Client: The target is the phospholipase D-like domain-containing protein from Deinococcus radiodurans.

Target sequence: MRLGRHGIREVINFLQTCNTNGNLPDKIFIVSPYYTHAAGNKLLVSLINKGVKVSVLIQSEAWDNGSPSINQKLIIDLNNAVGKSIVKKCDDLHAKIFIFSYPDGSRETWIGSSNFTFKADGKIYYNSRKNIETIEKIVIDSQIEAELRQMWKSGVFV

Starting minibinder: VNASDASFPDSFYILDEDGDDEIAQEFPRSLVREAEILAEEEGVVWYELVLNDGRTYEAFSLED

Modelled complex:
């Protein structure tokens, strides 16, 4: 487990690495109540254009906050990159989970306190006030996987 | 950088100064008097904005 101002930057750096080194996951699953990291979203769109499948689960309020919410704008861009909705909303979501699945069955998974937002990002150029966050890489077992499937199933496409 | 530039964004996204709100607020360019580019990377442009009412904010825009 990692405590500090590094936050979501670890996941963003991993997205950047995926884009540059050509070792592409076949699937990315993002669980984040708020989805406002515009730079991260551009990296995801780039990966979608390279054939990576992406699914996103957000908290209903992040979608329902209406225009001009940046959550909605980024999600519209993401759905447009695929040509269909790949984002679901669900009520009472507070989990922050980031899963990269590879063709060989391996996964890279982060959990913690950090939303997919600039506020949770440790990069100095994005925000002069940085959150103190926890983040941890974990191994998903079958029980965790079943819970993640239930979480996704409970959502509604936006 | 100035508002007469053809590439000047139609709107900016301002982060809450208190840092407790994870939802960026959109400000149309009509409310922005001046913008200075702070950084351009990862497909996002960061600005120091001066609003028409004189308040200043760090903000970003989305490039296509």
């Amino acid at each position: 487990m990692r405590l500090g101002r590094h936050g979501i930057r670890e996941v963003i750096n991993f997205l950047q690495t995926c884009n540059t080194n050509g070792n592409l996951p076949d699937k990315i699953f993002i669980v984040s109540p708020y989805y406002t990291h515009a730079a991260g979203n551009k990296l995801l769109v780039s990966l979608i254009n390279k054939g990576v499948k992406v699914s996103v689960l957000i908290q209903s309020e992040a979608w329902d906050n209406g225009s001009p919410s940046i959550n909605q704008k980024l999600i519209i861009d993401l759905n447009n990159a695929v040509g269909k909705s790949i984002v679901k909303k669900c009520d009472d979501l507070h989990a922050k989970i980031f899963i990269f699945s590879y063709p060989d069955g391996s996964r890279e998974t982060w959990i913690g306190s950090s939303n997919f937002t600039f506020k949770a990002d440790g990069k100095i150029y994005y925000n002069s006030r940085k959150n103190i966050e926890t983040i941890e890489k974990i191994v998903i077992d079958s029980q965790i996987e079943a819970e993640l499937r239930q979480m996704w199933k409970s959502g509604v496409f936006v | 950088v100035n508002a007469s530039d053809a590439s000047f964004p139609d709107s900016f996204y301002i982060l809450d100064e208190d840092g407790d709100d994870e939802i960026a607020q959109e400000f149309p360019r009509s409310l922005v008097r001046e913008a200075e580019i702070l950084a351009e990377e990862e497909g996002v442009v960061w600005y120091e904005l001066v609003l028409n009412d004189g308040r200043t904010y760090e903000a970003f825009s989305l490039e296509d």

Consultant: All structures and outcomes here are computed predictions, not measurements.

Client: Before I order Y13M with A24L, does the pair hurt binding?

Consultant: Yes, predicted binding suffers. Binder Y13, on the first strand, rests against target I70 and K73, while loop residue A24 grazes I70. The variant has no reliable placement, so neither mutation can be singled out.

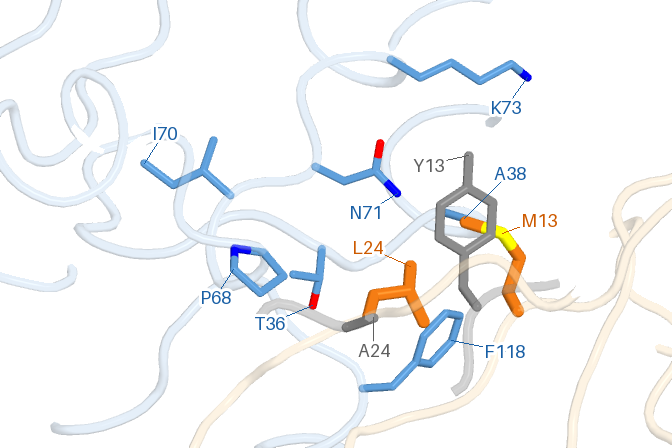
Y13M and A24L near target I70, K73 and F118, with old side chains gray, new ones orange and target residues blue. Each close-up shows one of several predicted models, with close polar atoms joined by dashes; only those that persist from model to model count as bonds in the text.

Client: Would A39E with E58D be a step backward?

Consultant: No, the prediction is more like standing still. On the binder's third strand, position 39 trades contact with target Y125 for a salt bridge to K123. Position 58, on the fifth, stays acidic and only skims the target. We keep the starting design.

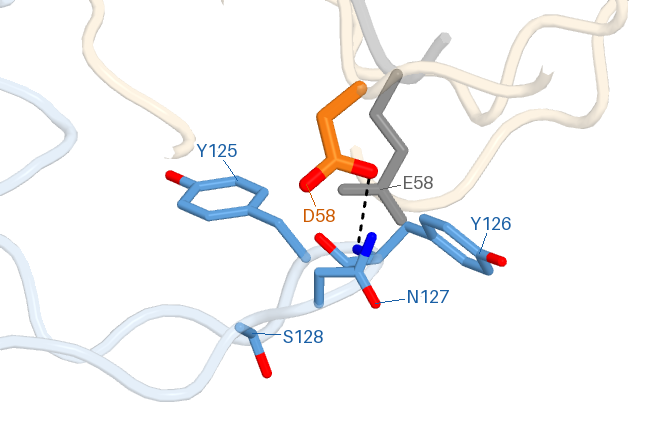
E58D beside target Y125, Y126, N127 and S128.

Client: Does L62F bring stronger binding?

Consultant: No, predicted binding weakens. Binder L62, on the fifth strand, leans against target K73. With phenylalanine the docking becomes uncertain, perhaps because the ring needs too much room.

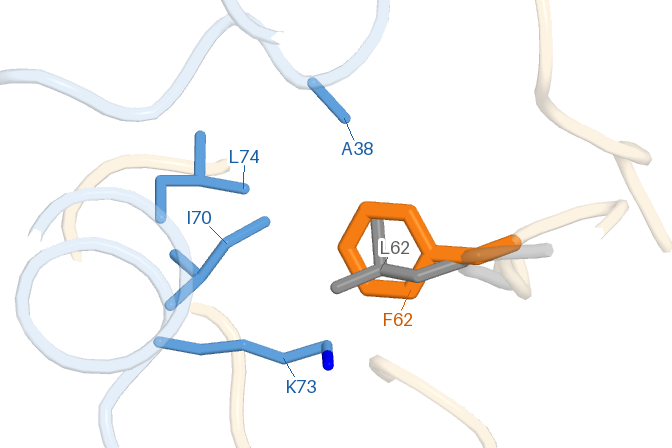
L62F near target A38, I70, K73 and L74.

Client: Is E58H an upgrade or a downgrade?

Consultant: A predicted upgrade, and it becomes the working design. Glutamate brushes target N127 and S128, and histidine only N127, which explains little. Shedding the negative charge may help, as may new contacts from binder Q25 to target S69 and binder E42 to target A39.

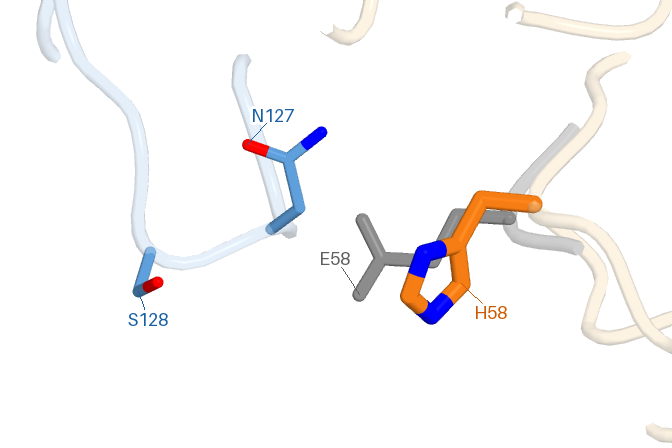
E58H beside target N127 and S128.

Client: If the binder carried E42D, would binding get stronger?

Consultant: No, it is expected to weaken. Binder E42 reaches from a loop to form a salt bridge with target R9 and a hydrogen bond with Q16. Aspartate keeps the hydrogen bond but loses the bridge, probably because it is shorter.

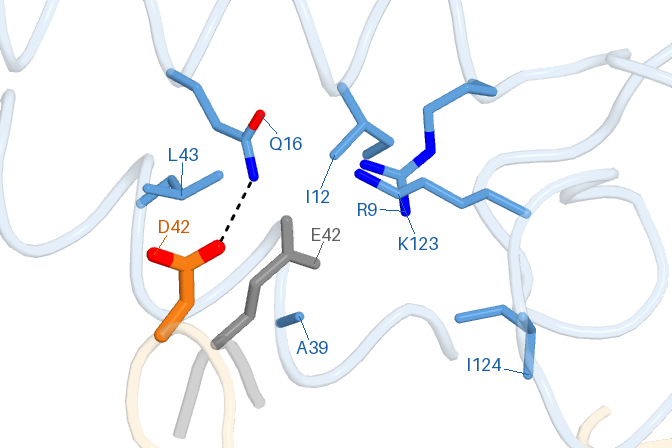
E42D near target R9, Q16, A39 and L43.

Client: Does D20E with F60G hurt binding?

Consultant: Yes, predicted binding suffers badly, and the pose is unreliable. Binder loop residue D20 pairs with target K119, while F60, on the fifth strand, lies against I70 and F118. Stripping that hydrophobic ring is a plausible cause, though the mutations are not separated.

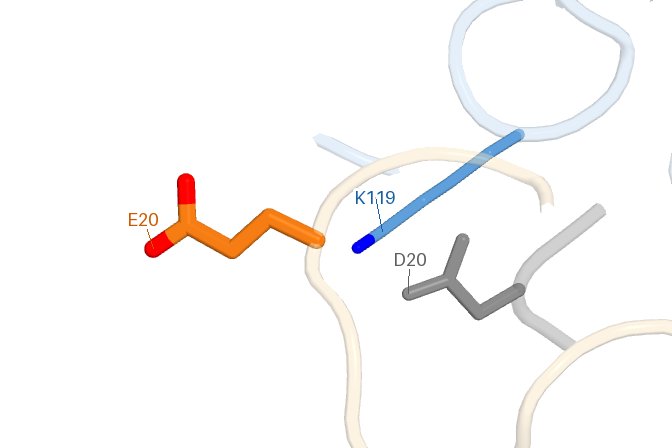
D20E near target K119, with the variant overlaid on the earlier pose.

Client: Would I23R be a step backward?

Consultant: No, a predicted step forward, so the working design takes it. Isoleucine in this binder loop has no lasting contact. Arginine, long and positive, hydrogen-bonds to target Y34 and forms a salt bridge with E61, which likely explains the gain.

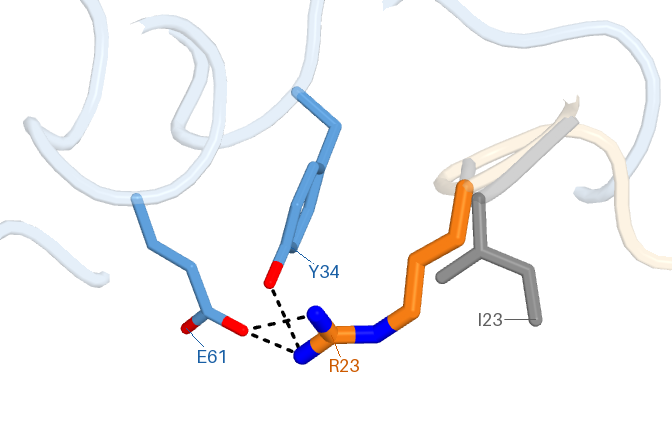
I23R with target Y34 and E61.

Client: Does A24E strengthen binding?

Consultant: No, modelled binding weakens sharply. Binder A24 shares a backbone hydrogen bond with target I70. Glutamate bonds to T36 instead, and the salt bridge from binder D20 to target K119 disappears. A larger side chain seems to displace the loop.

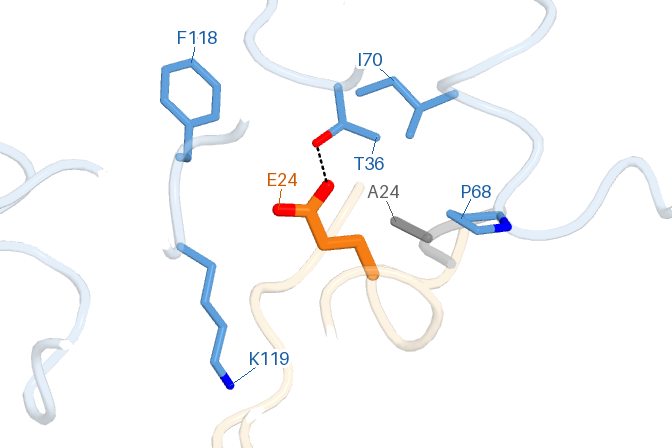
A24E near target T36, P68, I70 and K119.

Client: Is G19A with E42D an upgrade or a downgrade?

Consultant: A large predicted downgrade. Binder loop position 19 goes from grazing target S128 to touching Y126, while position 42 loses its salt bridges to R9 and K123. E42D already costs something alone; G19A may add to that by restricting a flexible loop.

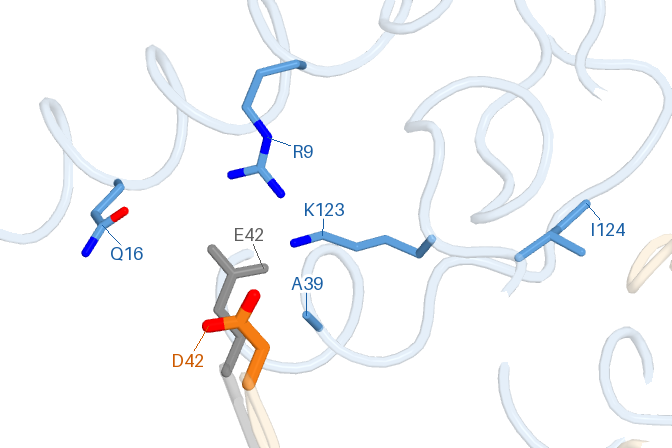
E42D near target R9, A39 and K123.

Client: With F8L and L62V, would binding get stronger?

Consultant: Yes, it is predicted to, and both join the working design. Binder loop position 8 has no consistent target contact either way. V62 swaps leucine's firmer contact with target K73 for light touches on A38, K42, I70 and K73. A compact residue may fit better, but the credit cannot be divided.

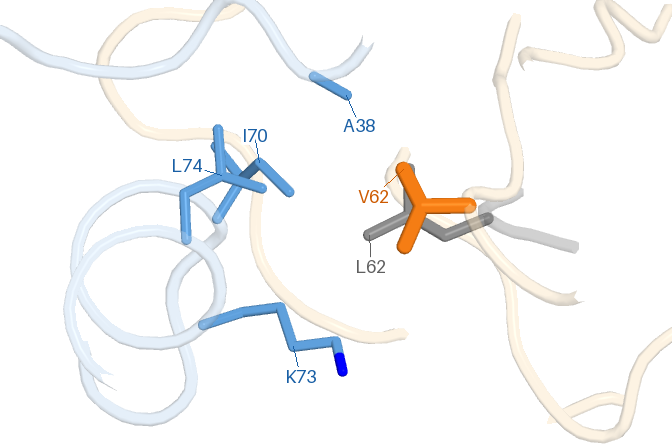
L62V near target A38, I70, K73 and L74.

Client: Before I order Y13E with F60V, do they hurt binding?

Consultant: Yes, severely in the prediction, which finds no dependable pose. Binder Y13 covers target S69, I70 and K73, and F60 covers I70 and F118. Losing both rings probably leaves that largely hydrophobic surface poorly covered.

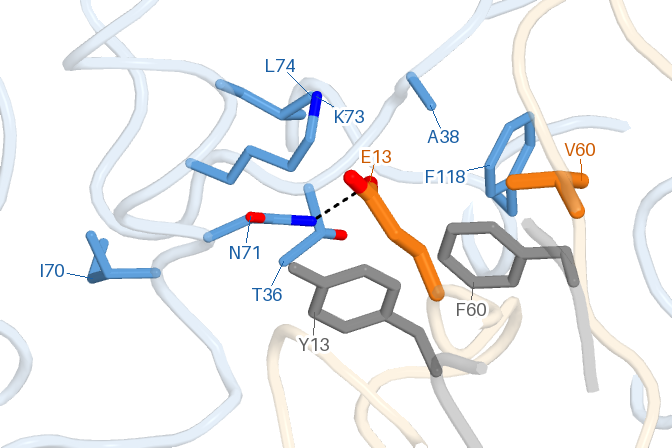
Y13E and F60V near target I70, K73 and F118.

Client: Would H58K be a step backward?

Consultant: No, predicted binding holds level, and histidine stays. The binder side chain shifts from target N127 to Y126. This position appears to accept either, consistent with a benefit from losing the acid.

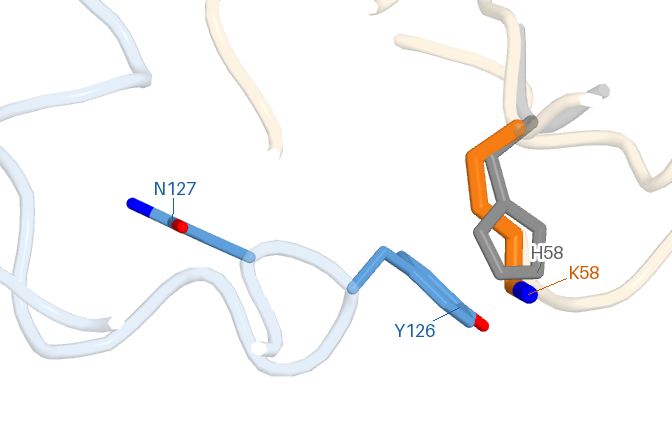
H58K beside target Y126 and N127.

Client: Does W46V bring stronger binding?

Consultant: No, computed binding drops steeply. Binder W46, on the fourth strand, spans target F118, I124, Y125 and Y126. Valine reaches only Y126, suggesting this patch needs a broad side chain.

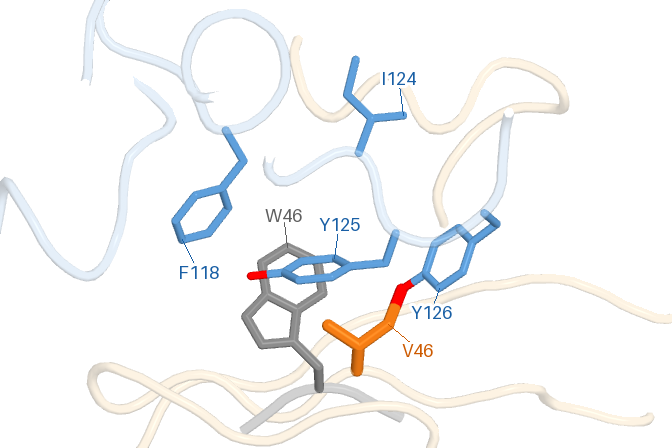
W46V with target F118, I124, Y125 and Y126.

Client: Is D21H with F60Y an upgrade or a downgrade?

Consultant: A major predicted downgrade. Binder loop residue D21 hydrogen-bonds to target T36 and the backbone of F118 and K119; histidine merely rests against K119. Y60 keeps contact with F118 but loses I70. Either loss could be responsible.

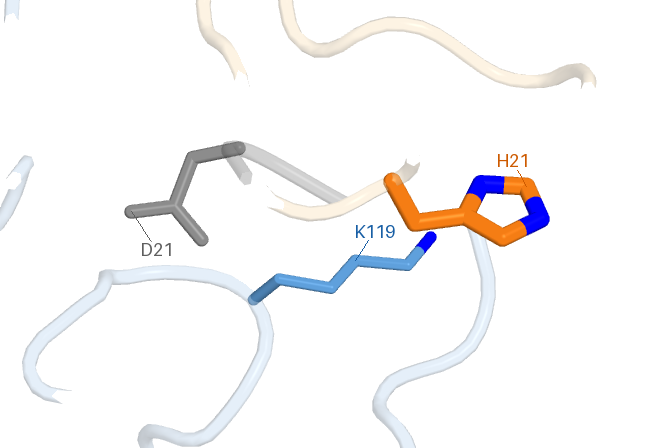
D21H near target K119, with the old binder overlaid on the new pose.

Client: If the binder carried D18Q and D21N, would binding strengthen?

Consultant: No, it is predicted to weaken greatly, with no trustworthy placement. Binder D18, in the same loop, only skims target S128 and R129, so I suspect D21N. Aspartate accepts hydrogen bonds through both side-chain oxygens, and asparagine replaces one with a donor. The pairing leaves that unproven.

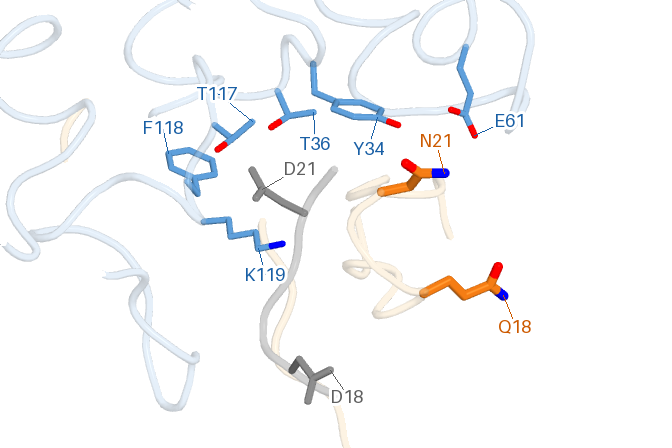
D18Q and D21N near target T36, F118 and K119, with the variant overlaid on the earlier pose.

Client: Does D20N with E63Q hurt binding?

Consultant: No, the pair is predicted to help, and we keep both. Binder N20 still touches target K119, without the salt bridge. Position 63, in the binder's tail, goes from no stable contact to a backbone hydrogen bond with target K42. Binder D18 also gains a salt bridge to target R129 and a backbone hydrogen bond to K119. Neither mutation is tested alone.

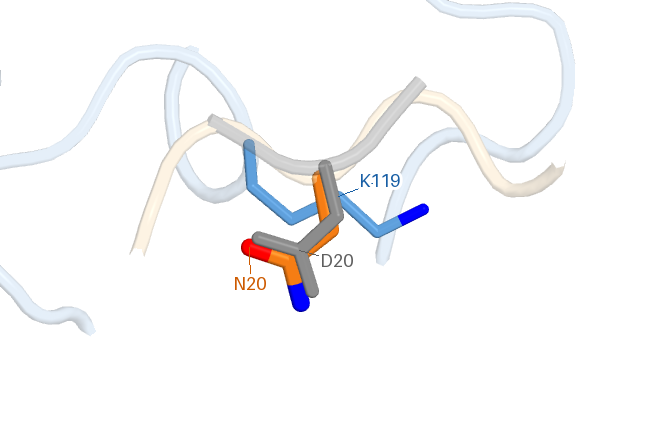
D20N beside target K119.

Client: Which design is best overall?

Consultant: The one carrying F8L, D20N, I23R, E58H, L62V and E63Q. Its predicted binding is far better than the start's, with a confidently modelled interface.

Final sequence: VNASDASLPDSFYILDEDGNDERAQEFPRSLVREAEILAEEEGVVWYELVLNDGRTYHAFSVQD

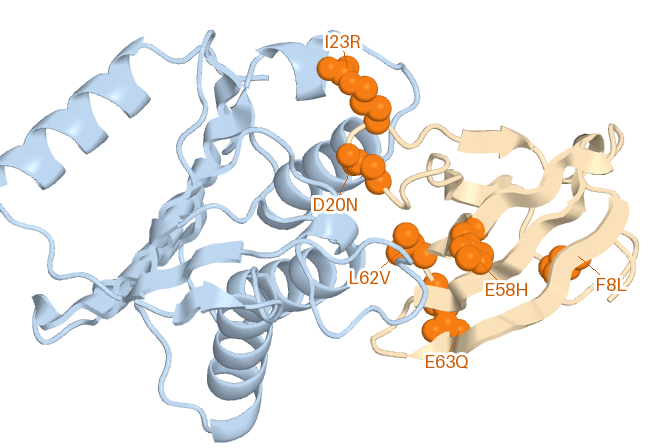
The final complex, target pale blue and binder pale orange, with side chains that differ from the start as orange spheres.

Client: What does this target want from a binder?

Consultant: The predictions favor a broad aromatic at binder position 46, over target F118, I124 and Y126. They also favor keeping Y13 and F60 against target I70, though those are only changed in pairs.

Around that core, they favor a long acid at binder position 42 for target R9 and K123, arginine at 23 for Y34 and E61, and probably aspartate at 21 for T36 and the backbone of F118 and K119. Position 24 does best as alanine, 58 as histidine or lysine, and 62 appears to suit something compact. Neutral amides at 20 and 63 help as a pair.

They argue against shrinking the aromatics, shortening E42, disturbing D21, or adding bulk at 24 or 62.